The starting design is a 75-residue helical minibinder against a TfoX N-terminal domain-containing protein from Paracoccaceae. It sits on the target mainly through its first and third helices. All structures and binding outcomes here are predictions drawn from a modeled interface, not measurements.

Target sequence: MPVSPDLELFLREQLQGRVRTRPMFGGFGLYLGEKPAGYLFNDALYLRRLPALGPLLDFLPERPPAEPPVRGAQPYWRIEPDLWEDPDWLLDLLRAASEAAPPRRPRRPRRAKTPAEH

Starting binder: SKYISEAELDGILLEAFKELAKNGTSRKEARAALYAIIDEYFNKGLISKETTEEFKAISAFVVDMMLPPDDELNQ

Folding the sequences together gives this model.
Amino acid sequence: MPVSPDLELFLREQLQGRVRTRPMFGGFGLYLGEKPAGYLFNDALYLRRLPALGPLLDFLPERPPAEPPVRGAQPYWRIEPDLWEDPDWLLDLLRAASEAAPPRRPRRPRRAKTPAEH
Amino acid sequence: SKYISEAELDGILLEAFKELAKNGTSRKEARAALYAIIDEYFNKGLISKETTEEFKAISAFVVDMMLPPDDELNQ
């Protein structure tokens, strides 16, 4: 399994039960309430590269690397465990990720146009 | 009956997803491919109906999270 269960438990305990996790393809999806916030995979936390995360990432000495979780996927900010030491900052980051995630645009029957997605 | 474990199914789907992502597969096609794998295991009696529905939901979420939108792959 790409993610140690001990690492998943550590993250949940660091966030004082504020996040829920769900096993997902060798890793864990993280949720705040019903909103997806991030993906724990390959022993790192992956967050979508949403503009809302910028101000929080700017508190770091340098931004984390942007890497796809698997080859061919979109690049995500890769937050290694050494950055999980500040639970308040980490929770703010996850909250921003979950709140900035757009609702999926409605997929209505299309006339002749391909739907656009942000 | 003898079901495969959810951990084994999860691993199978992860490897299939990696191949789909590497090949630039659209969200629509990737979802269909993962669903087909899950349905095959259900039809063989190796997973329950509940597991089928659960892993289809997981697959749809992962596809939508990790692959580029189909709008960028169509016209």

Binder residues L13, L14, F17, L34, I58 and V62 gather around F25 in a target loop, while binder D10 hydrogen-bonds to that loop's backbone. The end of helix 1 meets target V70, R71 and G72. Helix 3 lies across target M24, Y31, P36 and Y39, then hydrogen-bonds through its backbone to target Q74 and Y76. All mutations are in the binder, and each trial is compared with the reference, the best design so far.

Q: What happens with D10K and K18M, both in helix 1?

A: The variant is far less likely to bind, by the model. It has no reliable placement, so its contacts are unknown. Lysine cannot accept hydrogen bonds as D10 can from the backbone of target F25 and G26, which may explain the result, although replacing K18 beside target V70 could also contribute.

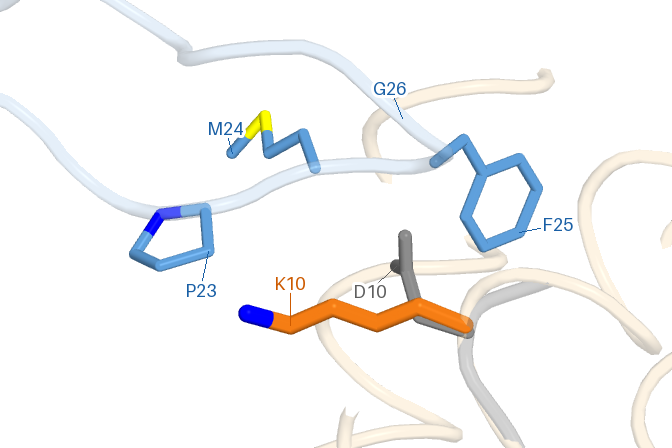
D10K overlaid on the earlier pose near target F25 and G26, with the old side chain gray, the new one orange and target residues blue. The close-ups each come from a single predicted structure, whose polar contacts are dashed; the text goes by what most predictions agree on, which may be fewer bonds.

Q: How do M66L, at the end of helix 3, and P68I, in the following loop, fare?

A: The pair is computed to be favorable and joins the reference. Leucine keeps methionine's contact with target Y39 and the backbone hydrogen bond to target Q74, but trades target P69 for Y76. I68 only grazes target Q74, where proline rested. Branched leucine may fit better between the tyrosines, though neither mutation is tested alone.

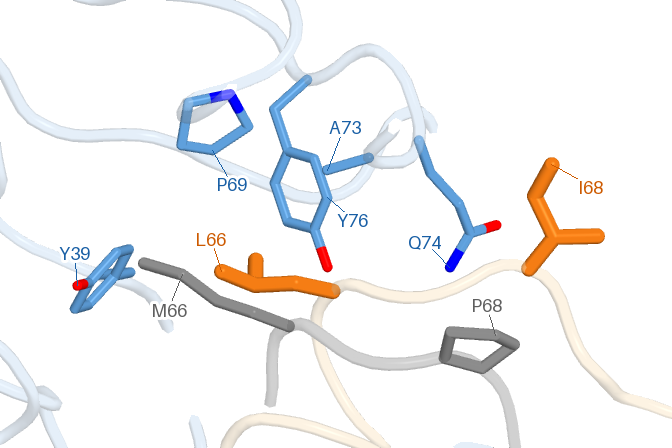
M66L and P68I beside target Y39, P69, Q74 and Y76.

Q: What does V62E do in helix 3?

A: It is computed to be strongly unfavorable. Like valine, glutamate lies against target M24 and F25, and it adds hydrogen bonds to target Y39 and the backbone of target F25. These probably cannot repay the cost of stripping water from a charge in such a hydrophobic spot.

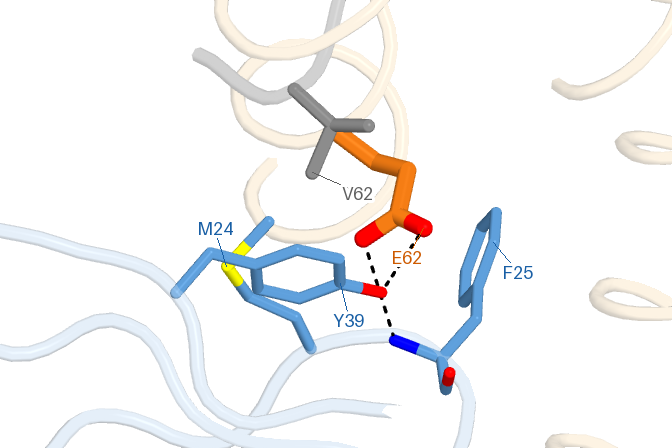
V62E among target M24, F25 and Y39.

Q: What if helix 1 carries L14Y and A21Y?

A: By the model, this design is much less likely to bind. Position 14 keeps target F25 but exchanges target F41 for G26. Y21, unlike the small alanine, presses on target V70 and hydrogen-bonds to the backbone of target R71. The binder shifts: its F17 and K18 leave target V70, and its K22 loses a backbone bond to target R71. The larger rings may push helix 1 out of place.

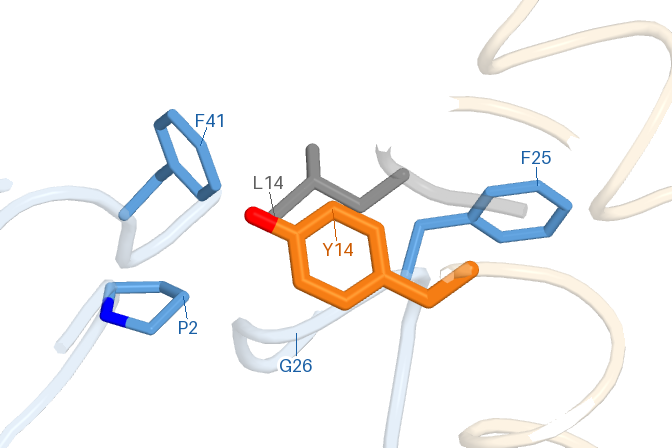
L14Y near target F25, G26 and F41.

Q: How does L14E in helix 1 combine with I68T in the loop?

A: The combination is computed to be highly unfavorable. E14 retains target F25 but not F41, while T68 settles onto target Q74. The pose moves, giving binder E54 a salt bridge with target R22 but loosening helix 1 from target V70 and R71. A charge where leucine lay between aromatic rings is a plausible cause.

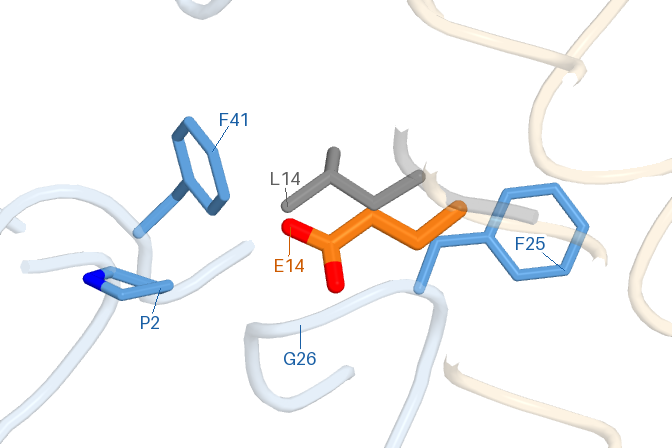
L14E beside target F25 and F41.

Q: What comes of F61G and L66M in helix 3?

A: The design is less likely to bind, by the model. Glycine has no side chain to replace the ring that covered target M24, Y31 and P36. M66 leaves target Y39 for P69 and A73, and binder M65 loses its backbone bond to target Q74. Either mutation could be responsible.

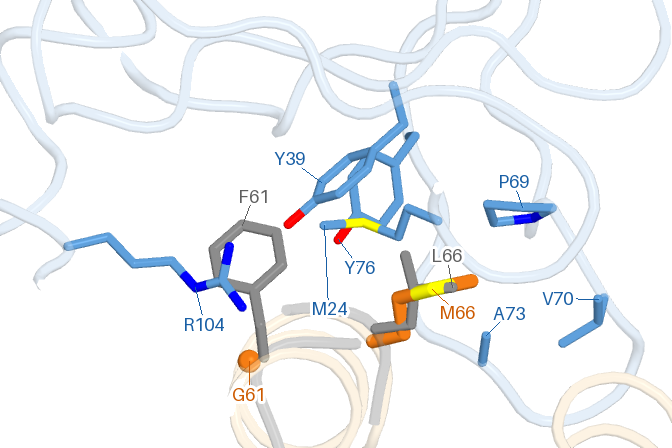
F61G and L66M with target M24, Y39, P69 and Y76.

Q: What about L14V in helix 1 with E54Y in helix 3?

A: Together they are computed to be very unfavorable. Y54 gains contact with target R22 and a hydrogen bond to the backbone of target P23. However, V14 falls short of target F41, and binder F61 and L66 lose target Y31 and Y39, respectively. The lost hydrophobic packing seems to outweigh the gains.

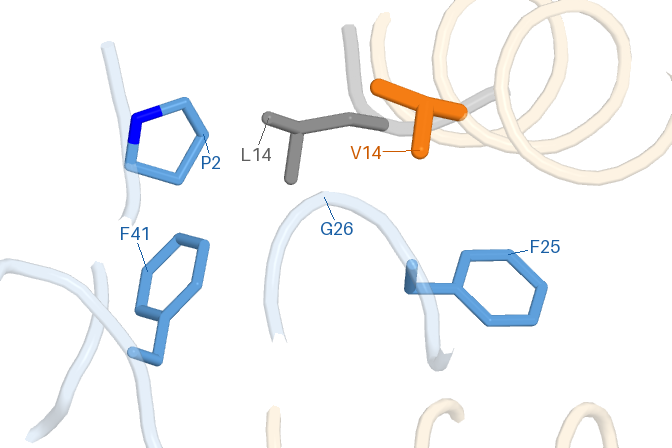
L14V alongside target F25, G26 and F41.

Q: How does helix 1 respond to D10E and L14F?

A: The model finds the variant far less likely to bind, and cannot place it with confidence. Both mutations preserve chemical character while adding size. Possibly glutamate is too long for aspartate's bonds to the target backbone, or phenylalanine crowds leucine's space by target F25 and F41.

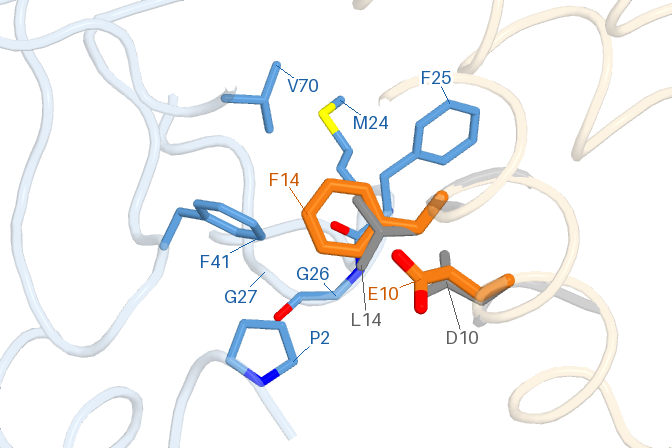
D10E and L14F superimposed on the earlier pose, with target F25, G26 and F41.

Q: What is the effect of L14I and K18F in the same helix?

A: It is computed to be strongly unfavorable. In the reference, L14 touches target F25 and F41, and K18 rests on target V70. Isoleucine branches closer to the backbone and phenylalanine is stiffer than lysine, but with no dependable pose, contacts cannot explain the outcome.

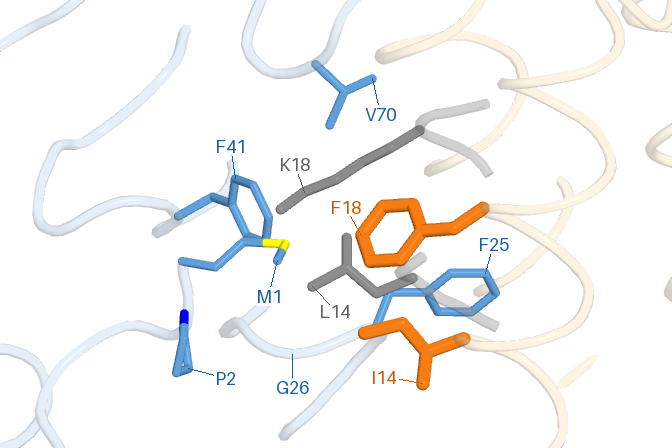
L14I and K18F near target F25, F41 and V70.

Q: What follows from L14M in helix 1 and L34F in helix 2?

A: By the model, the variant is less likely to bind. M14 still meets target F25 and F41, and F34 still meets target F25. The only loss is the distant backbone bond from binder M65 to target Q74, so the contacts offer little explanation.

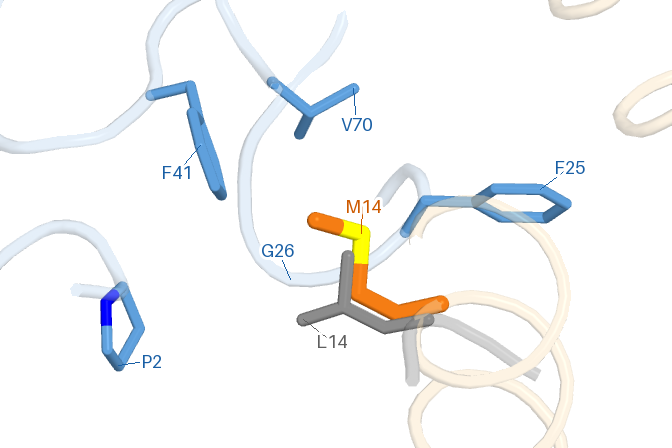
L14M with target F25, F41 and V70.

Q: What does F61G do by itself?

A: The mutation is computed to be unfavorable. Packing against target M24, Y31 and P36 all but disappears at this position, although binder M65 picks up target M24. The missing ring, perhaps with glycine's tendency to loosen helices, is the likely reason. F61G could therefore account for the earlier result with L66M.

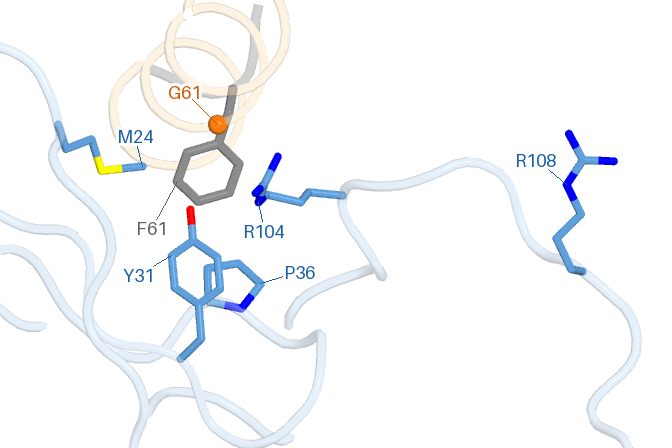
F61G opposite target M24, Y31 and P36.

Q: How do E53R and F61E in helix 3 turn out?

A: The design is more likely to bind, by the model, and becomes the reference. E61 gives up target P36 but stays against target M24 and Y31, adding a salt bridge to target R22 and a hydrogen bond to target Y31. Those polar partners may be why a carboxylate suits this spot. Position 53 has no lasting target contact before or after, which points toward F61E without isolating it.

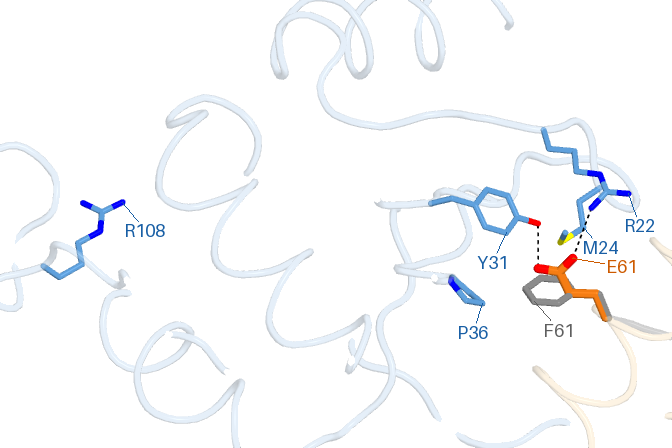
F61E among target R22, M24, Y31 and P36.

Q: What happens with M65Y, one turn along helix 3?

A: This mutation is computed to be favorable and is carried into the reference. Tyrosine keeps methionine's contact with target Y39 and the backbone bonds to target Q74 and Y76, and also reaches target P36 and R48. Its broad ring probably covers these strands more fully. Elsewhere, binder E61 leaves target M24 and hydrogen-bonds to target Y39, binder L14 trades target F41 for M1, and binder L34 leaves target F25.

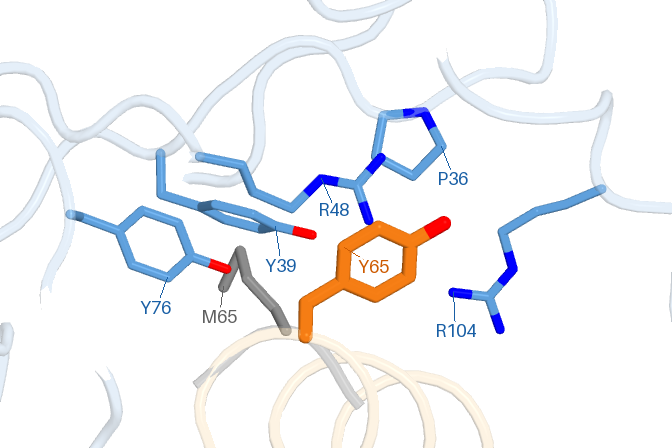
M65Y near target P36, Y39 and R48, with the old binder overlaid on the new pose.

Q: What if helix 3 takes E61L and Y65M?

A: The variant is much less likely to bind, by the model. Leucine lies against target M24, Y31 and P36 but cannot make glutamate's hydrogen bonds to target Y31 and Y39. Methionine lacks tyrosine's reach to target P36 and R48. Hydrophobic contacts return elsewhere, including binder L14 with target F41, but apparently do not compensate.

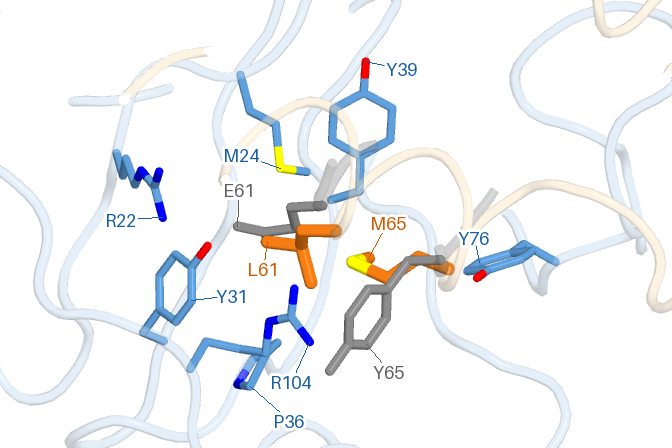
E61L and Y65M beside target M24, Y31, P36 and Y39.

Q: How do K18R in helix 1 and L66T in helix 3 fare?

A: They are computed to be highly unfavorable. Threonine keeps the backbone bond to target Q74 but loses leucine's packing with target Y39, F41, P69 and Y76. R18 merely brushes target V70, where lysine lay. A small polar residue probably underfills the hydrophobic pocket around position 66, though K18R may share the cost.

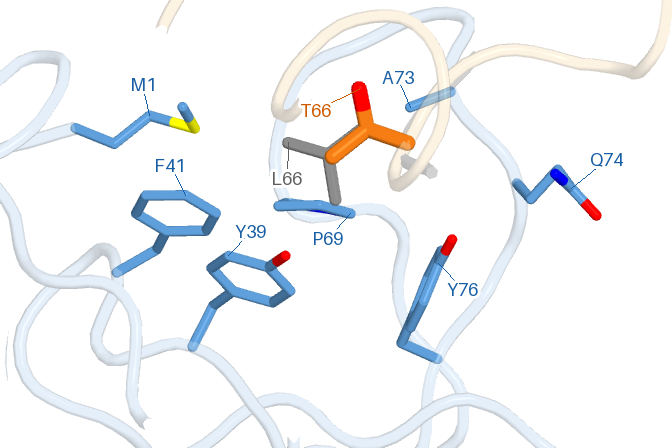
L66T with target Y39, F41, P69 and Y76.

Q: What results from D10L in helix 1 and I58W in helix 3?

A: By the model, the design is far less likely to bind, and its position on the target is uncertain. Leucine's side chain cannot reproduce aspartate's bonds to the backbone of target F25 and G26. Tryptophan may also be too bulky where isoleucine meets target R22, M24 and F25.

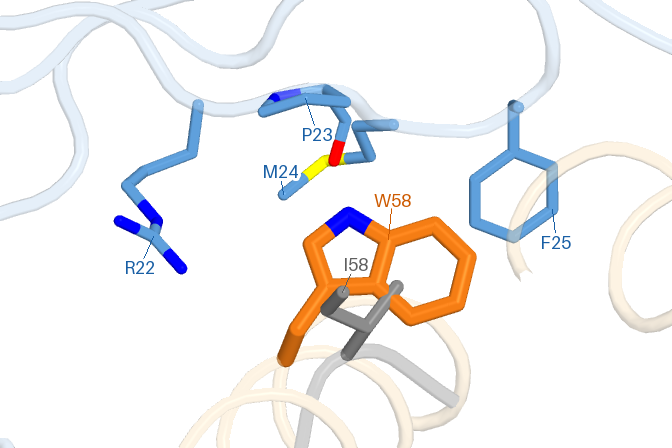
I58W near target R22, M24 and F25.

Q: What about K22A in helix 1 with Y65M in helix 3?

A: The pair is computed to be unfavorable. Alanine preserves the backbone bond to target R71 and also rests against that residue. M65 again loses target P36 and R48, and binder E61 parts from target Y39. Since M65Y alone is predicted to help, its reversal is the likelier cause.

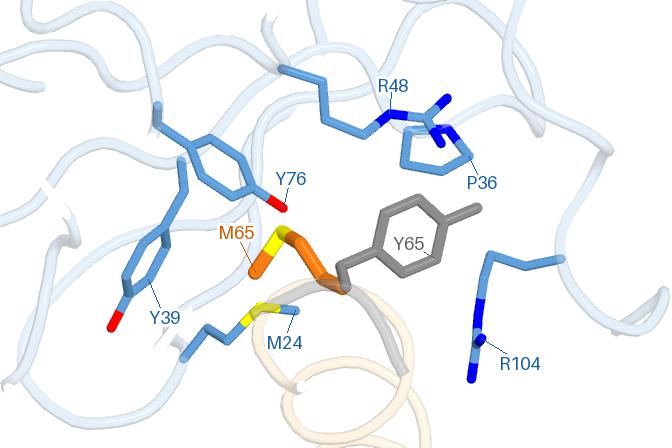
Y65M alongside target P36, Y39 and R48.

The best design overall carries E53R, F61E, M65Y, L66 from M66L, and P68I. It has a confidently predicted interface and is far more likely to bind than the starting design, by the model.

Final binder: SKYISEAELDGILLEAFKELAKNGTSRKEARAALYAIIDEYFNKGLISKETTREFKAISAEVVDYLLIPDDELNQ

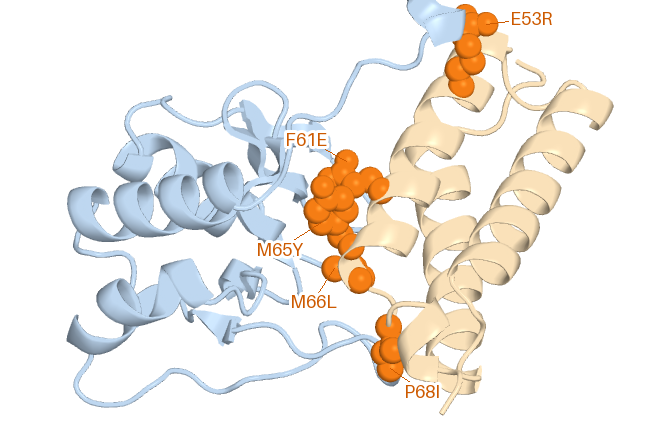
The whole final complex, with the target pale blue, the binder pale orange and side chains that differ from the start as orange spheres.

The predictions favor a binder that surrounds target F25 with hydrophobic side chains, here L13, L14, F17, I58 and V62, while binder D10 hydrogen-bonds to the loop's backbone. Every replacement of binder D10 or L14 fares worse, though always alongside another mutation. Binder F17, K18 and K22 hold helix 1 against target V70 and R71, and the backbone of binder residues 65 to 67 engages target Q74 and Y76.

Along helix 3, the predictions favor glutamate at 61 to hydrogen-bond with target Y31 and Y39, tyrosine at 65 to cover target P36, Y39 and R48, and leucine at 66 to fill the pocket of target Y39, F41, P69 and Y76. They argue most directly against a negative charge at binder position 62 and glycine at 61. Paired mutations also suggest avoiding a small polar residue at 66, extra bulk at 58 and any reshaping of 10 or 14.